The binder covered a patch of a Nocardia nuclear transport factor 2 family protein where a helical face meets neighboring strands and a short loop. The binder was a nanobody, numbered here sequentially along its chain. All structures and outcomes came from computational prediction, and none was checked by experiment.

Target sequence: MGATRTRELFQQHLEYWKVGDLDGLMKDFHPDAFMISGTGVIKGLDNIRDFYAYVFEKVLPADVRAGLVFDKQQYEGDAVFSEWSGPGIVYAADTMVVRDNLKWCETFAAVYATGA

Starting nanobody, the first working design: EVQLVESGGGLVQPGGSLRLSCAASGFLFRLGVLAWFRQAPGKEREFVAESKWNQPPKYGASVVGRFTMSRDDSKNTVYLQMNSLRAEDTAVYYCAAGDPLFALGDYDYWGQGTLVTVSS

The two are predicted to dock like this:
């Protein structure tokens, strides 16, 4: 496992995210994967896929994805922390944890530019 | 457009039972937070029950043991089974939902309410 695999998985994840390739995003998820955010815990690959599709529908249409900025990435062992922003997104942060050479756990939080 | 529509309210005697329904549309219901609130005349809105995906339901102290919340994801509907009803349960009952993506408030969407009257 190690930092090279973690970096490879996360960089690939960001590229699929930028182009909105849902099938690519789901390719290297651990079968026991889950996501945690302020709204709750999402378990299971079908649920994660549906959530990502919902994000692309509500927040990340193609013109927004073209303007995404990935500011910082910090790696430690099997984990990566990432900060990013874009049109309508003031600040977002994700953590991805790799297990068994697959994307296993993701956390995220975002501040949206919705109420000025 | 998000809609929450409550039904099943009515007049019931003390000790009786009633089941409320809330049909939802326009958001990712299966992964959303669903809740029931109530407001009695002259009182502040009171938390009744909440269902988050992948967690057991939570209940307000005044209803725990008597009310049961459930959900049917295939019908985008949540239910509130109310047993051992008391006069103090008389209120307008509201369905509320939190969007799984947007977390600015606890609940982003609200229904119009259904009246429950517990009276002899």
């Amino acid at each position: 496992m190690g930092a090279t695999r973690t970096r490879e998985l996360f960089q690939q994840h960001l590229e699929y995210w930028k182009v909105g390739d849902l099938d690519g995003l789901m390719k290297d998820f651990h079968p026991d994967a889950f996501m945690i955010s302020g709204t709750g815990v999402i378990k299971g690959l079908d649920n994660i896929r549906d959530f990502y599709a919902y994000v692309f529908e509500k927040v990340l249409p193609a013109d927004v994805r073209a303007g995404l900025v990935f500011d910082k990435q910090q790696y430690e062992g099997d984990a990566v922390f990432s900060e990013w922003s874009g049109p309508g997104i003031v600040y977002a942060a994700d953590t991805m944890v790799v297990r068994d050479n697959l994307k296993w756990c993701e956390t995220f939080a975002a501040v949206y530019a919705t109420g000025a | 457009e998000v809609q929450l529509v409550e039904s099943g309210g009515g007049l019931v005697q003390p000790g009786g039972s009633l089941r409320l329904s809330c049909a939802a549309s326009g958001f990712l219901f299966r992964l959303g937070v669903l809740a029931w609130f109530r407001q009695a005349p002259g009182k502040e809105r009171e938390f009744v029950a909440e269902s988050k995906w992948n967690q057991p339901p939570k209940y307000g102290a005044s209803v725990v043991g008597r009310f049961t919340m459930s959900r049917d994801d295939s019908k985008n509907t949540v239910y509130l089974q109310m047993n051992s009803l008391r006069a103090e349960d008389t209120a307008v009952y509201y369905c509320a939902a939190g969007d799984p993506l947007f977390a600015l408030g606890d609940y982003d969407y609200w229904g119009q309410g259904t009246l429950v009257t517990v009276s002899s």

The first design carried L28I/A103P. Binder L28, in CDR1, lay against target Y54, and A103, in CDR3, grazed target T39. The pair was computed to be unfavorable. No reliable binding pose emerged, so neither mutation could be singled out.

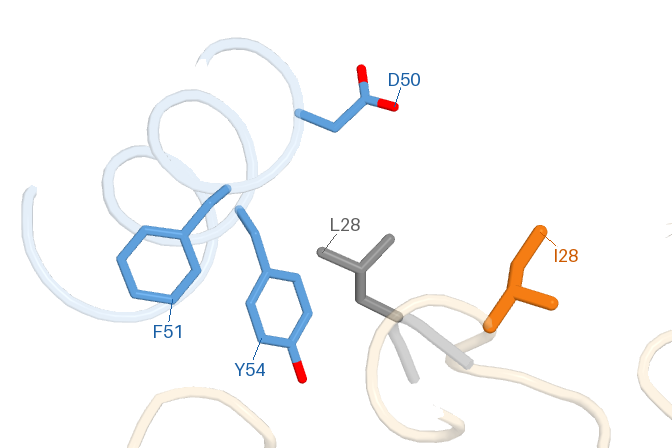
L28I overlaid on the earlier pose near target D50, F51 and Y54, with the old side chain gray, the new one orange and the target's residues blue. Throughout, dashed lines are the polar contacts of just the one model drawn; the text goes by what most predictions agree on, which may be fewer bonds.

G26E/N54R/A103S changed a lightly engaged residue in each CDR: G26 near target K58, N54 near target V41 and K43, and A103 near target T39. This design was a poorer predicted binder. Its placement was uncertain, though an arginine beside target K43 could have brought like charges together.

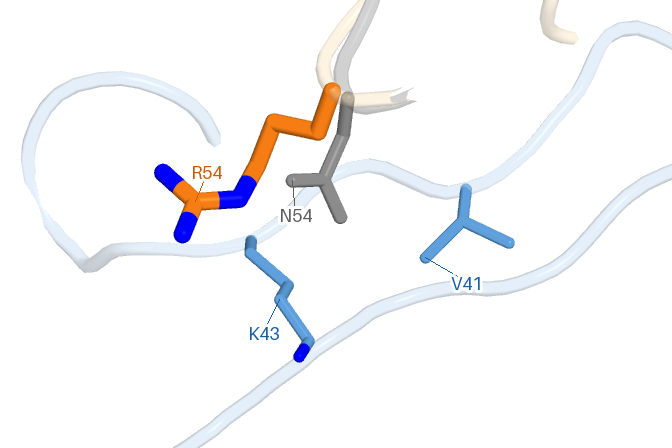
N54R overlaid on the earlier pose beside target V41 and K43.

In V33M/D99E, binder V33 had skimmed target T39, while D99 in CDR3 had rested against target Y54 and hydrogen-bonded to it. The mutations were expected to hurt. With no dependable pose, crowding by the longer side chains was only a possibility.

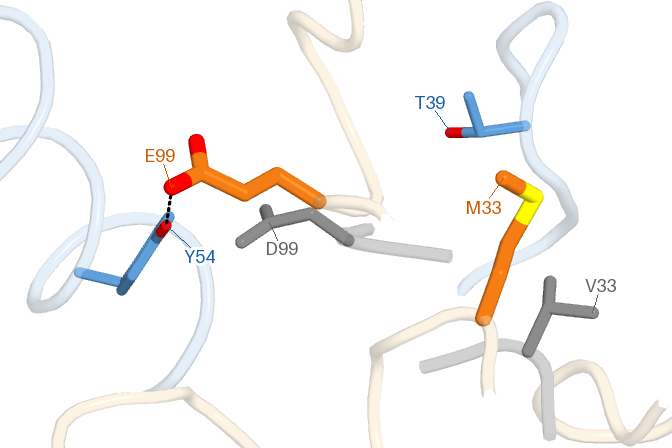
D99E and V33M with target T39 and Y54.

G26T/W53M/D99I replaced the glycine near target K58, the aspartate bonded to target Y54, and a CDR2 tryptophan spread across target V41, I42, K43 and N47. It was predicted to bind worse. The complex was poorly defined; isoleucine could not supply the aspartate's hydrogen bond, but that was one change among three.

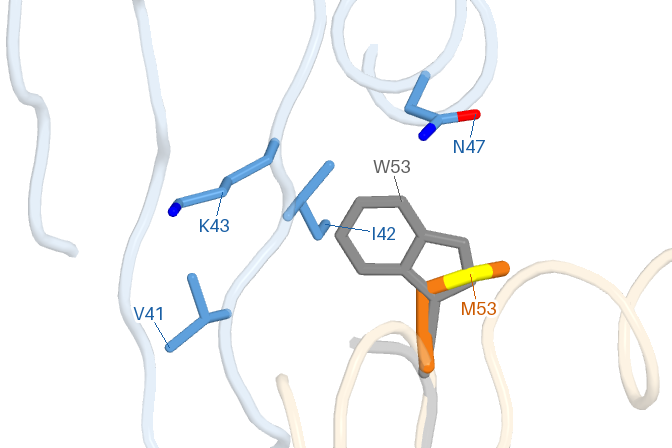
W53M overlaid on the earlier pose at target V41, I42, K43 and N47.

V33A alone trimmed the CDR1 valine at the edge of target T39. It was computed to be unfavorable. The nanobody found no convincing placement, which so light a contact did not explain.

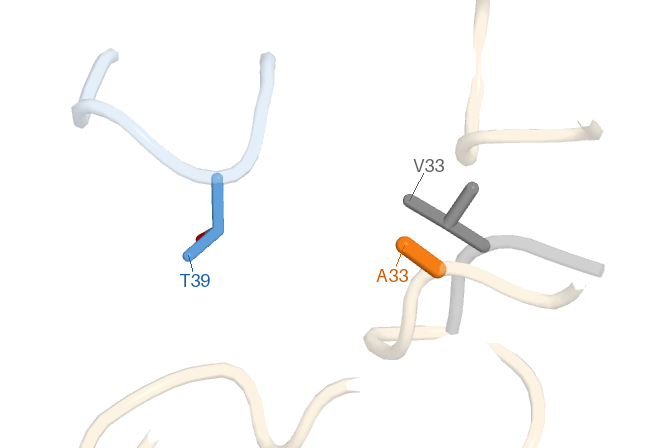
V33A beside target T39.

W53V exchanged the tryptophan covering target V41, I42, K43 and N47 for a small branched residue. The mutation was predicted to be advantageous and entered the working design. Valine only brushed target V41 and N47, so the gain came despite less contact. Perhaps the bulky ring had kept CDR2 from settling against the strand.

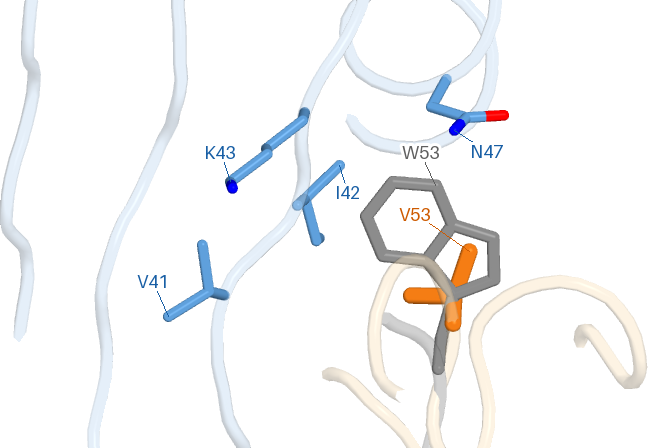
W53V with target V41, I42, K43 and N47.

F27Y/F102W enlarged two aromatics: binder F27, marginally touching target Y54, and F102, which leaned on target K58, V59 and Y112. The design was a much poorer predicted binder. It had no trustworthy pose, and either enlargement might have been responsible.

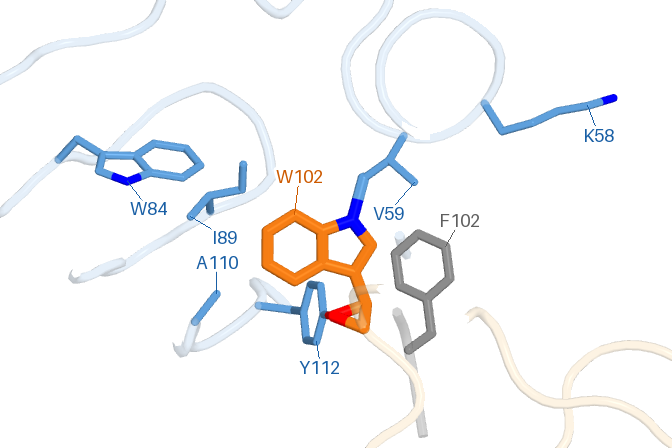
F102W among target K58, V59, W84, I89, A110 and Y112.

L28W put an indole in place of the leucine lying against target Y54. This was predicted to be severely damaging. The binding mode became uncertain, suggesting that this spot on the helix did not suit a large ring.

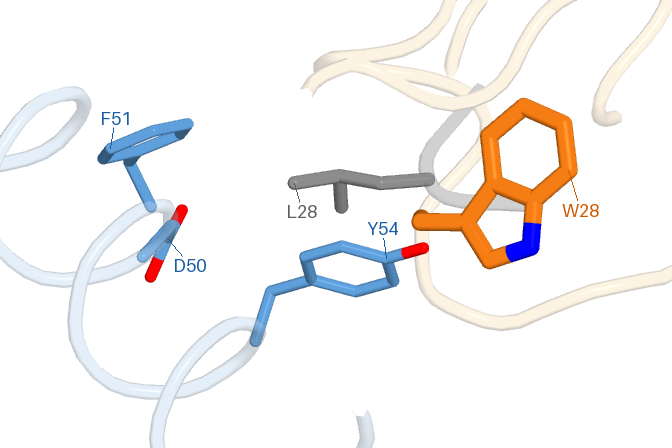
L28W near target D50, F51 and Y54.

F102G removed the CDR3 side chain that met target K58, V59 and Y112. The design was predicted to bind far better and became the working design. Glycine made only glancing contact with target T39 and Y112, and binder L101 lost its packing with target Y54. However, binder L31 gained packing with target I42, V33 with target T39, and K52 hydrogen-bonded to the backbone of target G38. Less bulk or a freer backbone probably let the loops reseat.

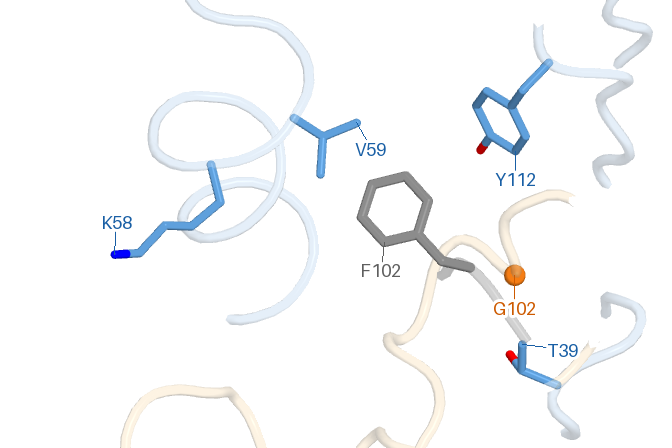
F102G with target T39, K58, V59 and Y112.

L28Y/V33S/L104V followed. Binder L28 now contacted target D50 and Y54, V33 sat against target T39, and L104 in CDR3 lightly met target Y112, A113 and T114. The combination was computed to be strongly unfavorable. No pose was well supported; a ring at position 28 echoed L28W, but its share of the loss was unknown.

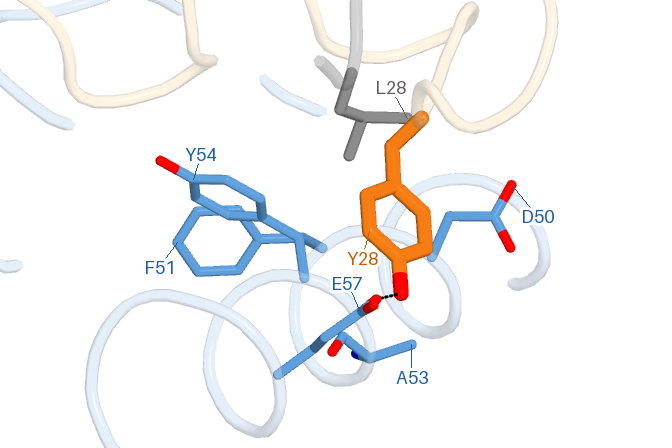
L28Y near target D50, F51, A53, Y54 and E57.

P100D replaced a CDR3 proline whose ring nestled against target F51 and Y54 and whose backbone hydrogen-bonded to target T39. It was expected to hurt greatly. The model could not place the binder with confidence. Burying a charge against aromatics while giving up proline's rigidity was a plausible cause.

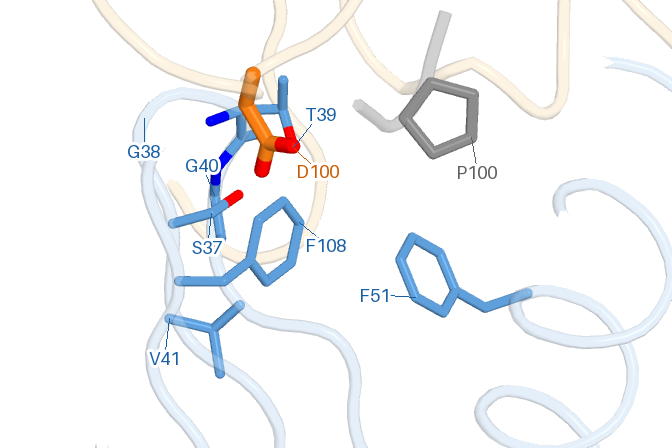
P100D overlaid on the earlier pose near target G38, T39, F51 and F108.

L28E swapped the leucine against target D50 and Y54 for an acid. The design was predicted to bind much worse. Glutamate scarcely reached target Y54, binder L31 lost its packing with target N47, and L101 lost its hydrogen bond to target Y112. Lost nonpolar contact and repulsion from target D50 may both have contributed.

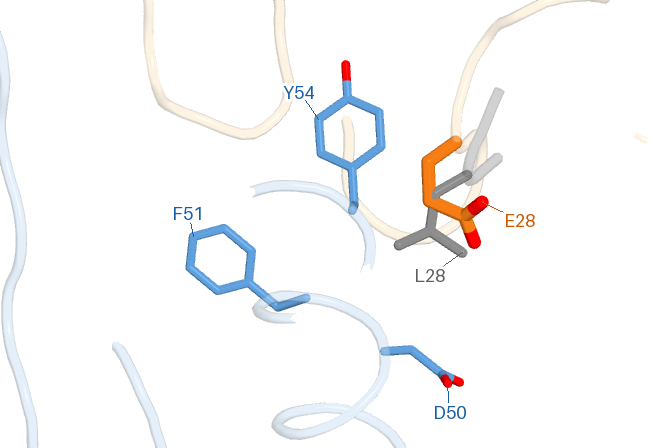
L28E beside target D50, F51 and Y54.

L31F/L101V/A103T reworked CDR1 and CDR3 together. Binder L31 had contacted target I42, N47 and F51. L101 had met target F51, V55, V59 and F108, with a backbone hydrogen bond to target Y112, and A103 had lain against that same tyrosine. The result was a better predicted binder and was carried forward.

Binder F31 added contact with target D50 and a backbone hydrogen bond to target T39, while P100 lost its own bond there. V101 traded target F108 for Y54, and T103 hydrogen-bonded to the backbone of target Y112. Binder V53 also settled against target T39 and G40, and L104 paired backbones with target A110. Closer pairing with the strand may have helped, though no mutation was tested alone.

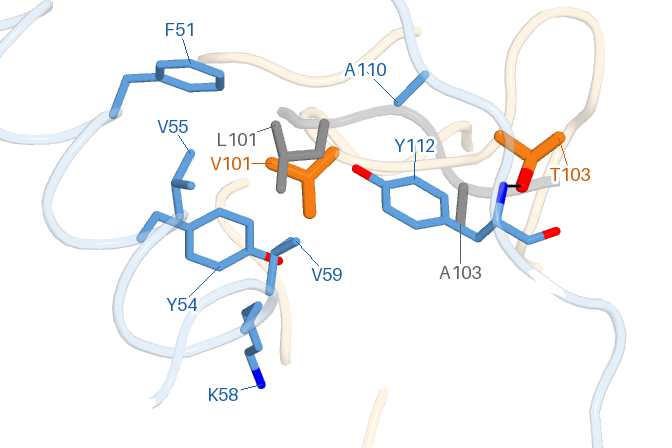
L101V and A103T with target F51, Y54, V55, K58, V59, A110 and Y112.

P100G stripped away the ring that lay against target F51 and Y54. It was predicted to be damaging. Glycine only grazed target T39 and F108, binder D99 and V101 lost their packing with target Y54, and V53 lost its packing with target T39. As with P100D, the result suggested that proline both filled a nonpolar space and braced the loop.

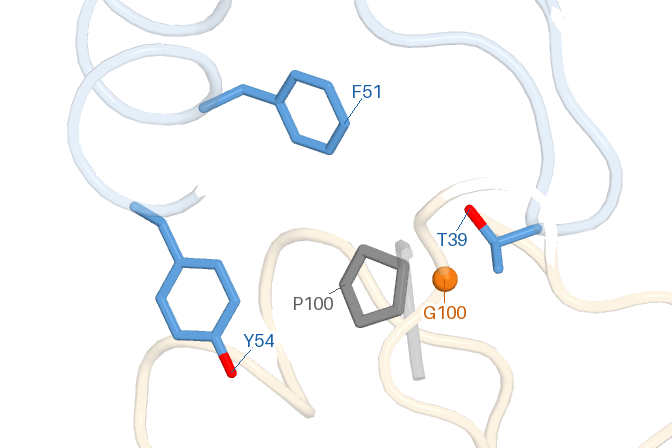
P100G with target T39, F51 and Y54.

Q55Y/D99L/L104V altered binder Q55, at the CDR2 fringe near target G40 and V41; D99, bonded to target Y54; and L104, backbone-paired with target A110. The set was computed to be highly unfavorable. V104 kept the pairing and added contact with target A109, but Y55 found no stable partner and L99 merely skimmed target T39. Binder L28 and V53 also lost packing, while F27 and K52 gained some. Losing the aspartate's hydrogen bond was a likely contributor.

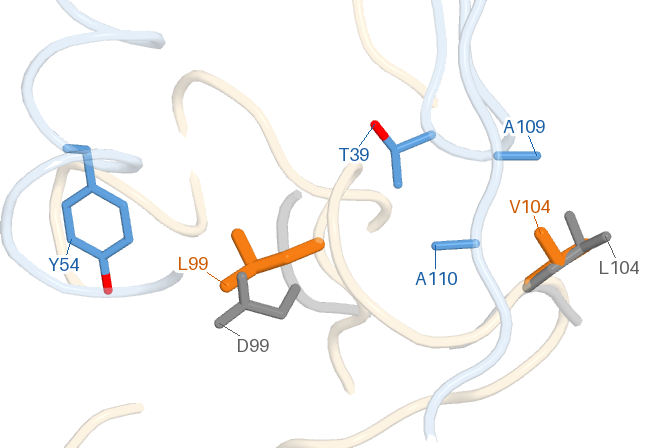
L104V and D99L with target T39, Y54, A109 and A110.

V33A/L104V shortened the valine against target T39 and the leucine paired with target A110. The pair was expected to help and joined the working design. A33 still met target T39, although binder V53 no longer packed there, and K52 closed in on target G38. V104 kept its backbone pairing and reached target A109, consistent with valine's preference for strands. Both mutations had appeared in poorer designs, so their effects seemed to depend on the surrounding residues.

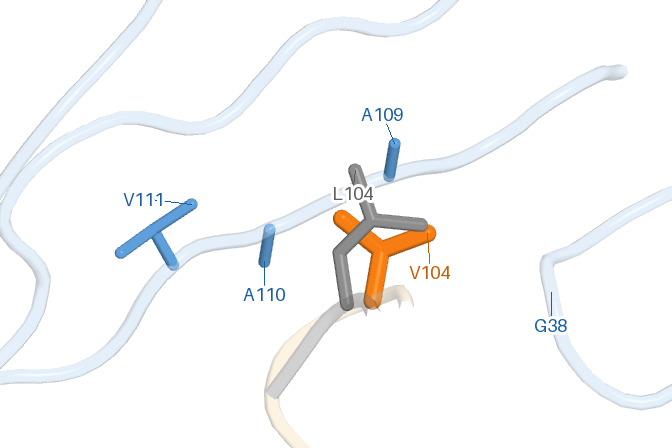
L104V with target G38, A109, A110 and V111.

T103S removed a methyl from the threonine that touched target V111 and hydrogen-bonded to the backbone of target Y112. It was predicted to be tolerated, with essentially no change, and threonine stayed. Serine lost the V111 contact but kept the bond, implying that the hydroxyl mattered more than the methyl.

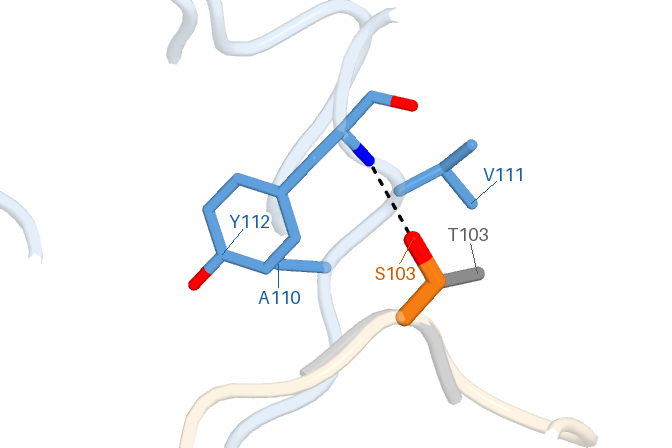
T103S beside target A110, V111 and Y112.

D99Q/G102S changed binder D99, which now had a salt bridge to target K58 besides its contacts with target Y54, and G102, loosely adjoining target A110 and Y112. The design was predicted to bind worse. Q99 kept the hydrogen bond but lost the packing and salt bridge, S102 gained nothing, and binder V101 lost packing with target Y54, V55 and K58. Either the missing charge or a stiffer loop could have been the cause.

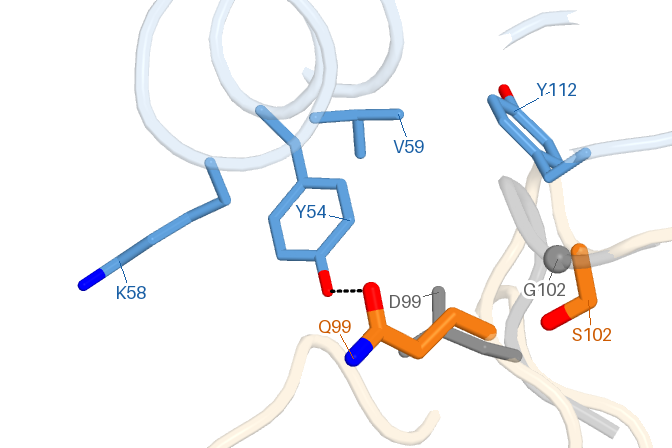
D99Q and G102S with target Y54, K58, V59 and Y112.

The best design overall carried L31F/V33A/W53V/L101V/F102G/A103T/L104V. It was a far better predicted binder than the start, with a confidently modelled interface.

Final sequence: EVQLVESGGGLVQPGGSLRLSCAASGFLFRFGALAWFRQAPGKEREFVAESKVNQPPKYGASVVGRFTMSRDDSKNTVYLQMNSLRAEDTAVYYCAAGDPVGTVGDYDYWGQGTLVTVSS

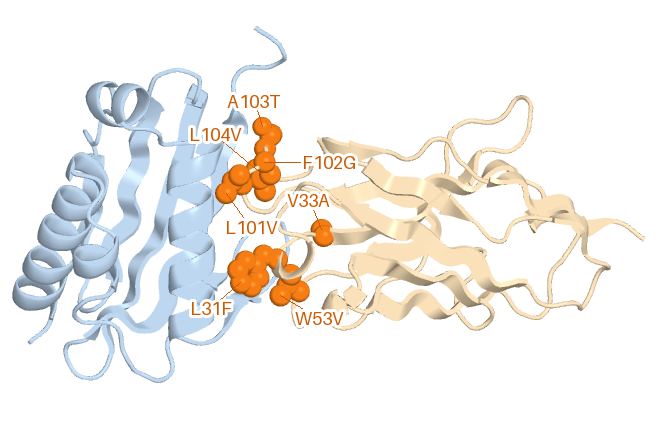
The final complex, with the target pale blue, the binder pale orange and side chains that differ from the start as orange spheres.

Against this target, the predictions favored nonpolar cover of the helical face around F51 and Y54, supplied by binder L28, F31, P100 and V101. Acids at binder 28 or 100, a large ring at 28 and glycine at 100 were all disfavored. Binder R30 and D99 complemented the charges of target D50 and K58. Every design that replaced D99 fared worse, though always alongside other mutations.

Along the target's loop and strands, the predictions favored compact side chains and hydrogen bonds to backbone. Binder K52, V53 and N54 bonded to target G38, T39 and V41, with A33 against T39. A hydroxyl at binder 103 reached the backbone of target Y112, and V104 paired with target A110. The clearest things to avoid were bulky aromatics at binder 53 and 102, where valine and glycine improved predicted binding despite touching less of the target themselves.